Substitutions in an antibody against a nuclear transport factor 2 family protein

Our target is a nuclear transport factor 2 family protein from Alphaproteobacteria: MLTRQDAMAFAQQWAANWKRLAIDTIVDHFAPEGEMRSPLATKLAGSSTIKGRDAIRTYWHAAYGGLSEPHLTLESAAWDGELQRLTVWWSAPLPGGPTRACEMMDFDADHQIVRSEAYYGAGS

We start from this antibody Fv, its heavy chain (HC) and light chain (LC) each numbered sequentially: VH: QVQLVQSGAEVKKPGASVKVSCKAFGYTRPFRYFHWVRQAPGQGLEWVGWINLDSGGTNYAQKFQGRVTMTRDTSISTAYMELSRLRSDDTAVYYCARSLGFQYSLDIWGQGTMVTVSS VL: DIQMTQSPSSVSASVGDRVTIACRASESIENGLNWYQQRPGKAPQLLIYAASYLHSGVPSRFSGSGSGTDFTLTINSLQPEDFATYYCQQFQYPPLTFGGGTKLEIK

Computed backbone of the complex, before any changes:
């Protein structure tokens, strides 16, 4: 079981890793059968849900492997210890304008992400 | 409790390779990361890299890219570091250490393996 | 790579003294810093993680503070077993990097 302290430290690391597009480091936090949901995945992967750590790795390298490092800012984080759920709010100046979004992550007893989901706000 | 036991001291000539092992005992849950850290005589600590025991994914310090290979055998709870094209300034104690948390805090260390490179 | 600078490189102190060791990162690492103690002839041991949290079993006379680029390890009421070298280590941005160490000598 993650503590609040561990979860808040992970939020900082999550943001740092995305700032540098450290995809393999991010993916290594997923359980082998973990799932990632994103509305952006439909076009490249044919589904908004990517099942399995290996598939997530492949998708993220395809989607982001050639991009410049984003100027991602971690705005806030919230932790629910009973659900083992971390939600991070972030912003970045992406193509198409400023983006505000959140990422919800559920952890298992081995401290791995079993489900993550990206929610994109109504524009800035 | 959890112990990390490393292979014995090695003496090598320049240009050779060395492979150091690190075996975990008393383990009650999967390790996430084994790290390798070296310390030259009278000097400070230098991170060499990590291997994720679950995925096999690695991350090496730039200085060692192309000369270091980290592997693992999960069936015997053992991590390996191989360093090639040795030179005299590779003489050091090589530690393995584990981390469980996202802070990459090295909470359990092996006893160290002295690698001496001399002509 | 993030460069970590420790100061002083060595310090002499008496049992009972308060000792402060500084660590500076070349760019902000937020709270992404660990502290280790290494006694002569031994492997390092984790003291403090994430800048300020004591590792299990570490005496309360040890404390860590700071964020961003400037960090401090403090030992209140120095004991004979605290004779050792102390290292900071950042974990926010791989490669993980250590400071150069601070050798604490007891008079």

Nothing here is measured; every structure and every effect is a prediction.

The first candidate pairs HC N59Q with LC E30G, which are predicted to leave binding about where it was. Neither this antibody nor the starting one settles into a reliable pose, so we have no contacts to compare. The starting design remains the parent sequence.

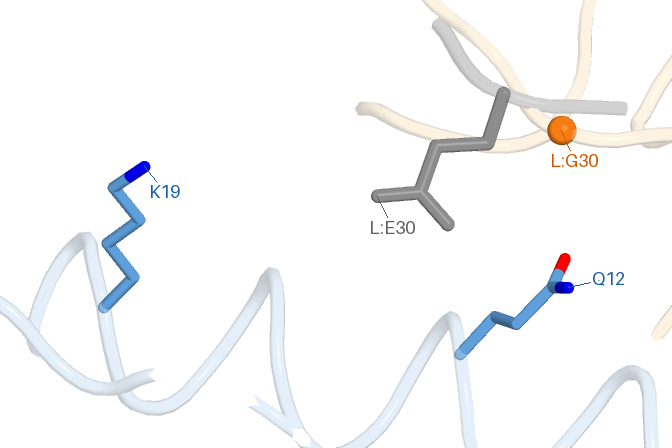
LC E30G is shown near target Q12 and K19, with the old side chain gray, the new one orange and the target blue. Here and below, any dashes link polar atoms that lie close in one sampled model; the text goes by what most predictions agree on, which may be fewer bonds.

Next, HC R32Q with LC P94T makes the antibody a poorer predicted binder than the parent sequence. Its placement is still uncertain, so contacts cannot tell us why. We keep neither substitution.

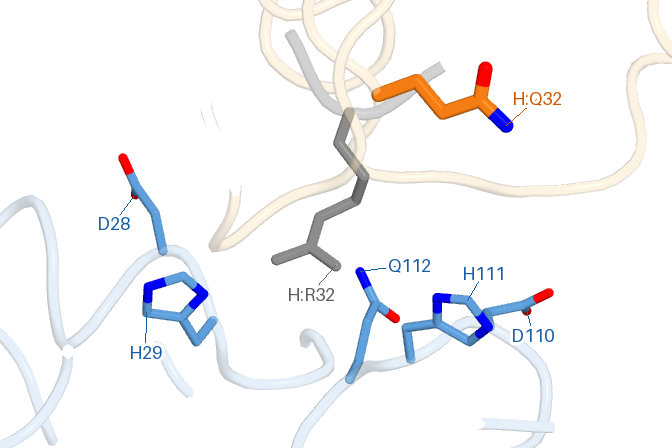
HC R32Q is shown with target D28, H111 and Q112.

Carrying HC F102I and LC Y53F, the antibody forms a stronger modelled interaction, and now we have a pose to read. HC I102, in CDR-H3, nestles against target L2, F10 and H111 and makes a backbone hydrogen bond to Q13. LC F53, in CDR-L2, rests on target Q5 and A9. Isoleucine plausibly suits its largely nonpolar surroundings, but either substitution could be responsible. Both enter the parent sequence.

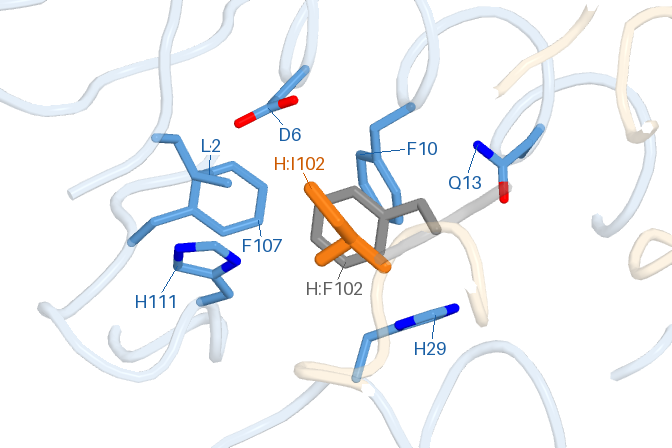
HC F102I appears among target L2, F10, Q13 and H111.

For HC R32E with LC Y93F, the prediction is severely impaired binding. In the parent sequence, HC R32 of CDR-H1 hydrogen bonds to the target backbone at D28 and H111, while LC Y93 lies against target R20. The candidate has no dependable pose. Glutamate cannot donate those hydrogen bonds, which may explain the loss.

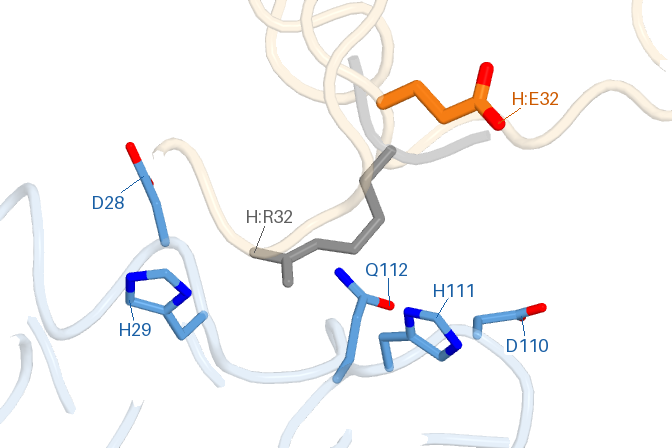
HC R32E is drawn beside target D28, D110 and H111.

Grafting HC R32G and HC I102L onto the parent sequence loosens its predicted grip, and the pose becomes uncertain. Glycine removes the side chain that reaches the target backbone, and leucine presents a different shape to target L2, F10 and H111. We cannot separate the two effects.

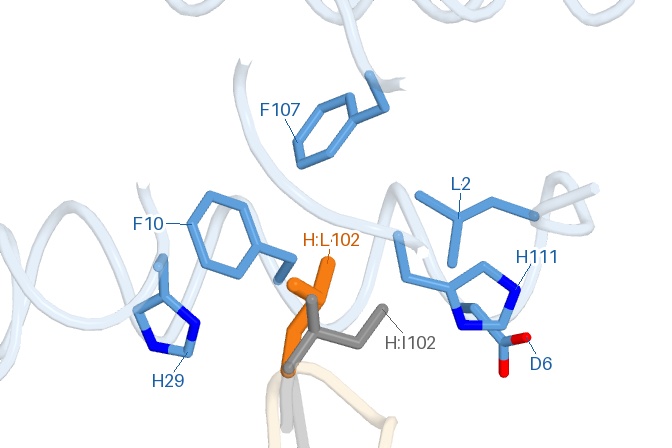
HC I102L is shown with target L2, F10 and H111.

The candidate with HC Y33N and HC I102R shows a large loss in computed affinity. HC Y33 only grazes target D28, whereas HC I102 is well packed, and no clear pose survives their replacement. A charged arginine beside target L2 and F10 seems the likelier problem.

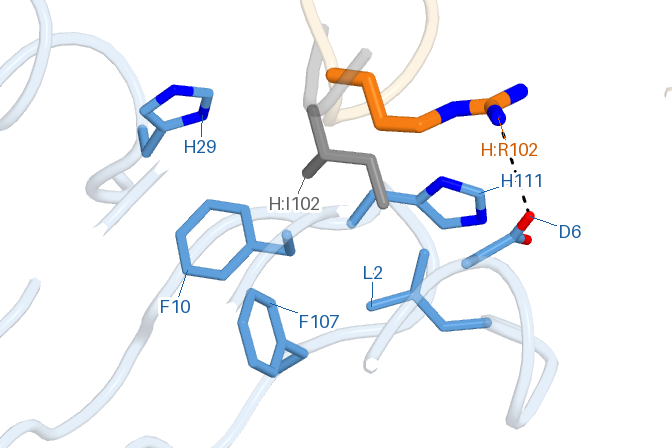
HC I102R appears beside target L2, D6, F10 and H111.

HC P30Q and HC R32N, placed in the parent sequence, shift predicted binding sharply for the worse, again without a trustworthy pose. HC P30 merely brushes target D110, but proline may steady CDR-H1, and asparagine is probably too short to reproduce the arginine's hydrogen bonds. The parent sequence stands.

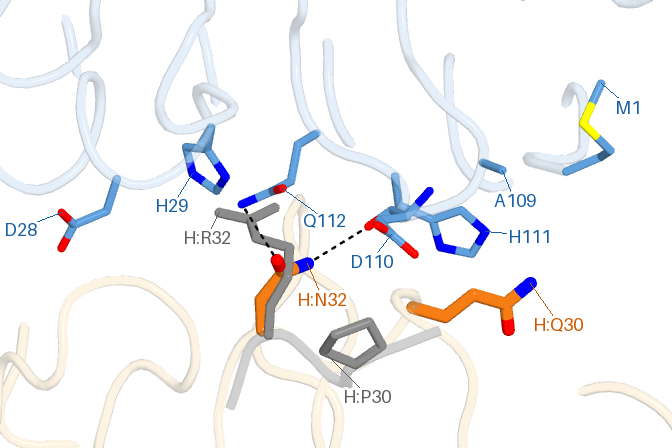
HC P30Q and HC R32N are drawn with target D28, D110, H111 and Q112.

Relative to the parent sequence, LC I29V and LC N31T make the antibody a far better predicted binder. Local contacts in CDR-L1 do not explain this: LC position 29 has no lasting contact either way, and T31 touches target Q12 less than N31 does. The gains lie elsewhere. HC R29 forms a salt bridge with target D110, HC P30 meets target H111, and HC G101 makes a backbone hydrogen bond to target H29. Perhaps the new side chains let the whole antibody seat better. We carry both forward.

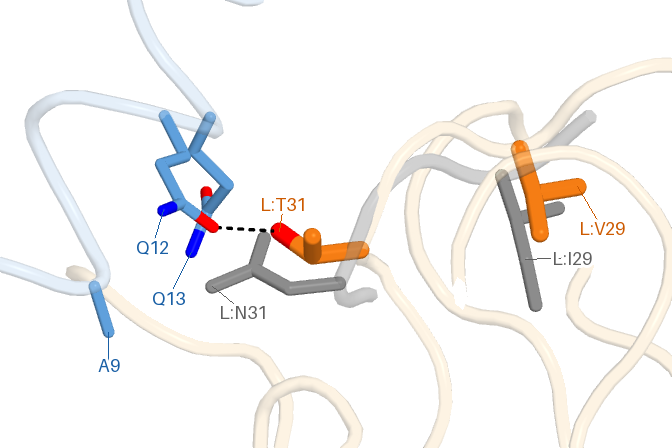
LC I29V and LC N31T are shown with target A9, Q12 and Q13.

Carrying HC Y33N and HC I102Y, the antibody forms a much weaker modelled interaction. HC Y102 keeps the isoleucine's neighbors and even adds a hydrogen bond to target D6. However, HC N33 gives up a faint contact with target D28, the HC R29 salt bridge and HC P30 packing disappear, and HC R32 comes close to the like charge of target R53. The larger ring may be displacing the neighboring loop.

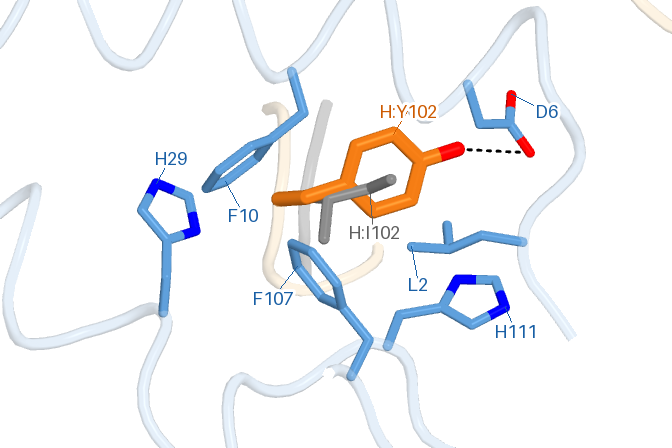
HC I102Y appears among target L2, D6, F10 and H111.

For HC L100Y with HC G101D, the prediction is impaired binding. Both CDR-H3 residues make new hydrogen bonds, HC Y100 to target D6 and HC D101 to target H111. Yet the glycine's bond to target H29 goes, along with HC P30 packing and a backbone hydrogen bond between LC S28 and target R20. The additions, including a salt bridge from HC D54 to target R53, apparently do not compensate.

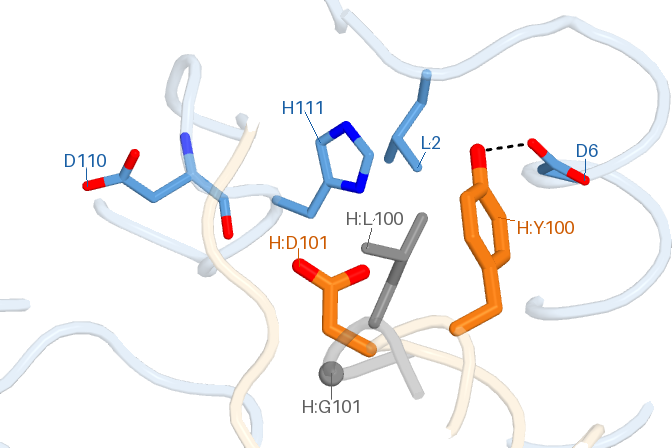
HC L100Y and HC G101D are drawn beside target D6 and H111.

Grafting HC I102F and LC F53Y onto the parent sequence, which restores two starting residues, greatly loosens its predicted grip. LC position 53 lies on target Q5 and A9 either way. HC F102, though, trades target H111 for H29, and the HC R29 salt bridge and HC P30 packing vanish. The resemblance to the tyrosine result suggests that a ring fits poorly at HC 102.

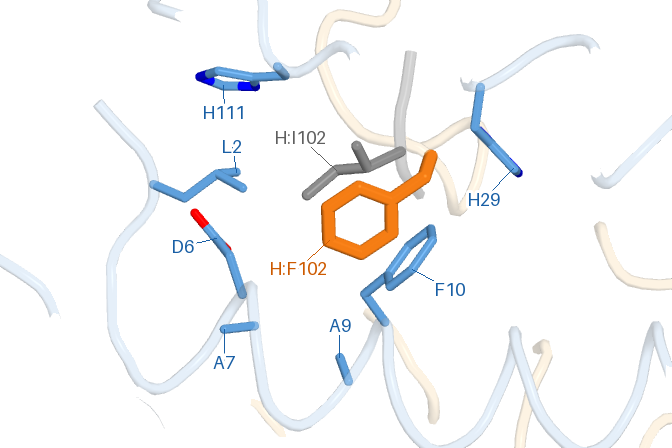
HC I102F is shown with target L2, F10, H29 and H111.

The candidate with LC S52K and LC Q92L shows a gain in computed affinity. LC position 52 makes no persistent contact before or after. In CDR-L3, LC L92 gives up a hydrogen bond to target N17 but packs against Q12 as well as A16, so a nonpolar side chain may suit this helix surface. A few contacts lapse elsewhere, while HC R29 bonds to target Q112, HC W50 reaches target T25, and HC D54 pairs with target R53. Both substitutions join the parent sequence.

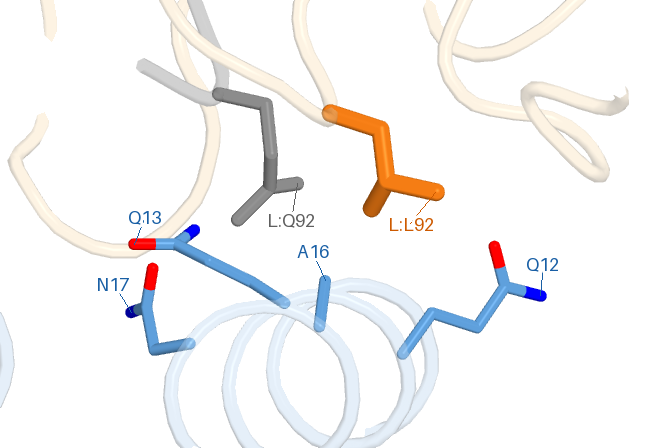
LC Q92L appears beside target Q12, A16 and N17.

HC G101P and LC G32V, placed in this parent sequence, shift predicted binding unfavorably. LC V32 gains packing against target Q13, but the backbone hydrogen bond at HC 101 switches from target Q13 to H29 and the antibody moves. HC R29 loses its links to target D110 and Q112, which probably contributes.

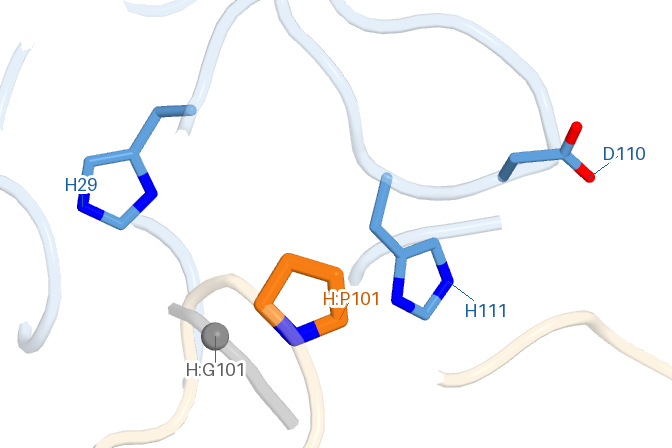
HC G101P is drawn with target H29, D110 and H111.

Relative to the parent sequence, HC Y104S and HC D107A make the antibody a far poorer predicted binder. HC Y104 both packs against and hydrogen bonds to target Q13, which serine scarcely reaches, and the HC R29 salt bridge also breaks. The missing tyrosine is the natural suspect, although HC D107, with no stable target contact, could help shape CDR-H3.

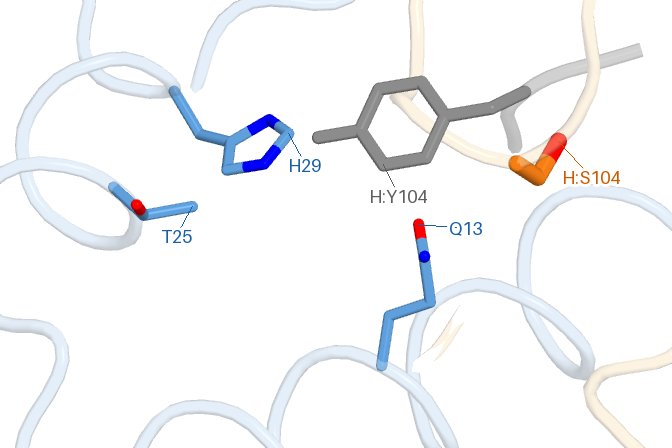
HC Y104S is shown with target Q13, T25 and H29.

Carrying HC Y33K and LC Y93R, the antibody forms a weaker modelled interaction. HC K33 only skims target D28. LC R93 loses the tyrosine's contact with target A16 and stays against R20, where like charges may repel. The pose moves, and HC P30 and HC W50 lose packing. We keep neither substitution.

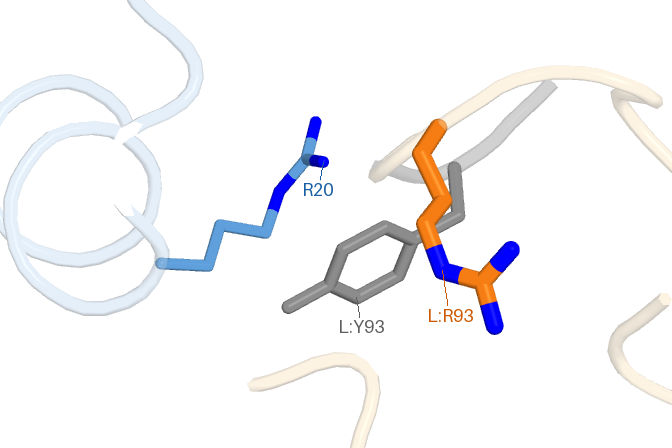
LC Y93R appears beside target R20, with the old antibody laid onto the new pose.

The best design overall, predicted to bind far better than the start, carries HC F102I and LC I29V, N31T, S52K, Y53F and Q92L: VH: QVQLVQSGAEVKKPGASVKVSCKAFGYTRPFRYFHWVRQAPGQGLEWVGWINLDSGGTNYAQKFQGRVTMTRDTSISTAYMELSRLRSDDTAVYYCARSLGIQYSLDIWGQGTMVTVSS VL: DIQMTQSPSSVSASVGDRVTIACRASESVETGLNWYQQRPGKAPQLLIYAAKFLHSGVPSRFSGSGSGTDFTLTINSLQPEDFATYYCQQFLYPPLTFGGGTKLEIK

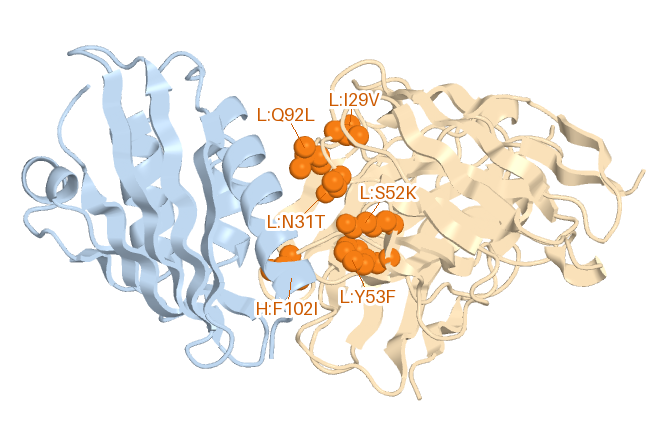
The final complex shows the target in pale blue, the antibody in pale orange and the substituted side chains as orange spheres.

So what does this target want? Because substitutions come in pairs, individual preferences remain inferences. The predictions favor isoleucine at HC 102, against target L2, D6, F10 and H111, and tyrosine at HC 104, on target Q13. In CDR-H1 they favor arginine at HC 29 to pair with target D110, proline at HC 30 against target H111, and arginine at HC 32 to bond to the target backbone. Acidic HC D54 complements target R53. Along the target helix from Q5 to R20, they favor the nonpolar and aromatic surfaces of LC F53, L92 and Y93, with small, polar LC T31 bonding to target Q12.

They argue against rings or a positive charge at HC 102, replacing HC R32 or HC G101, shrinking HC Y104, and placing arginine against target R20. A new local hydrogen bond is not expected to help if it comes at the cost of the CDR-H1 contacts.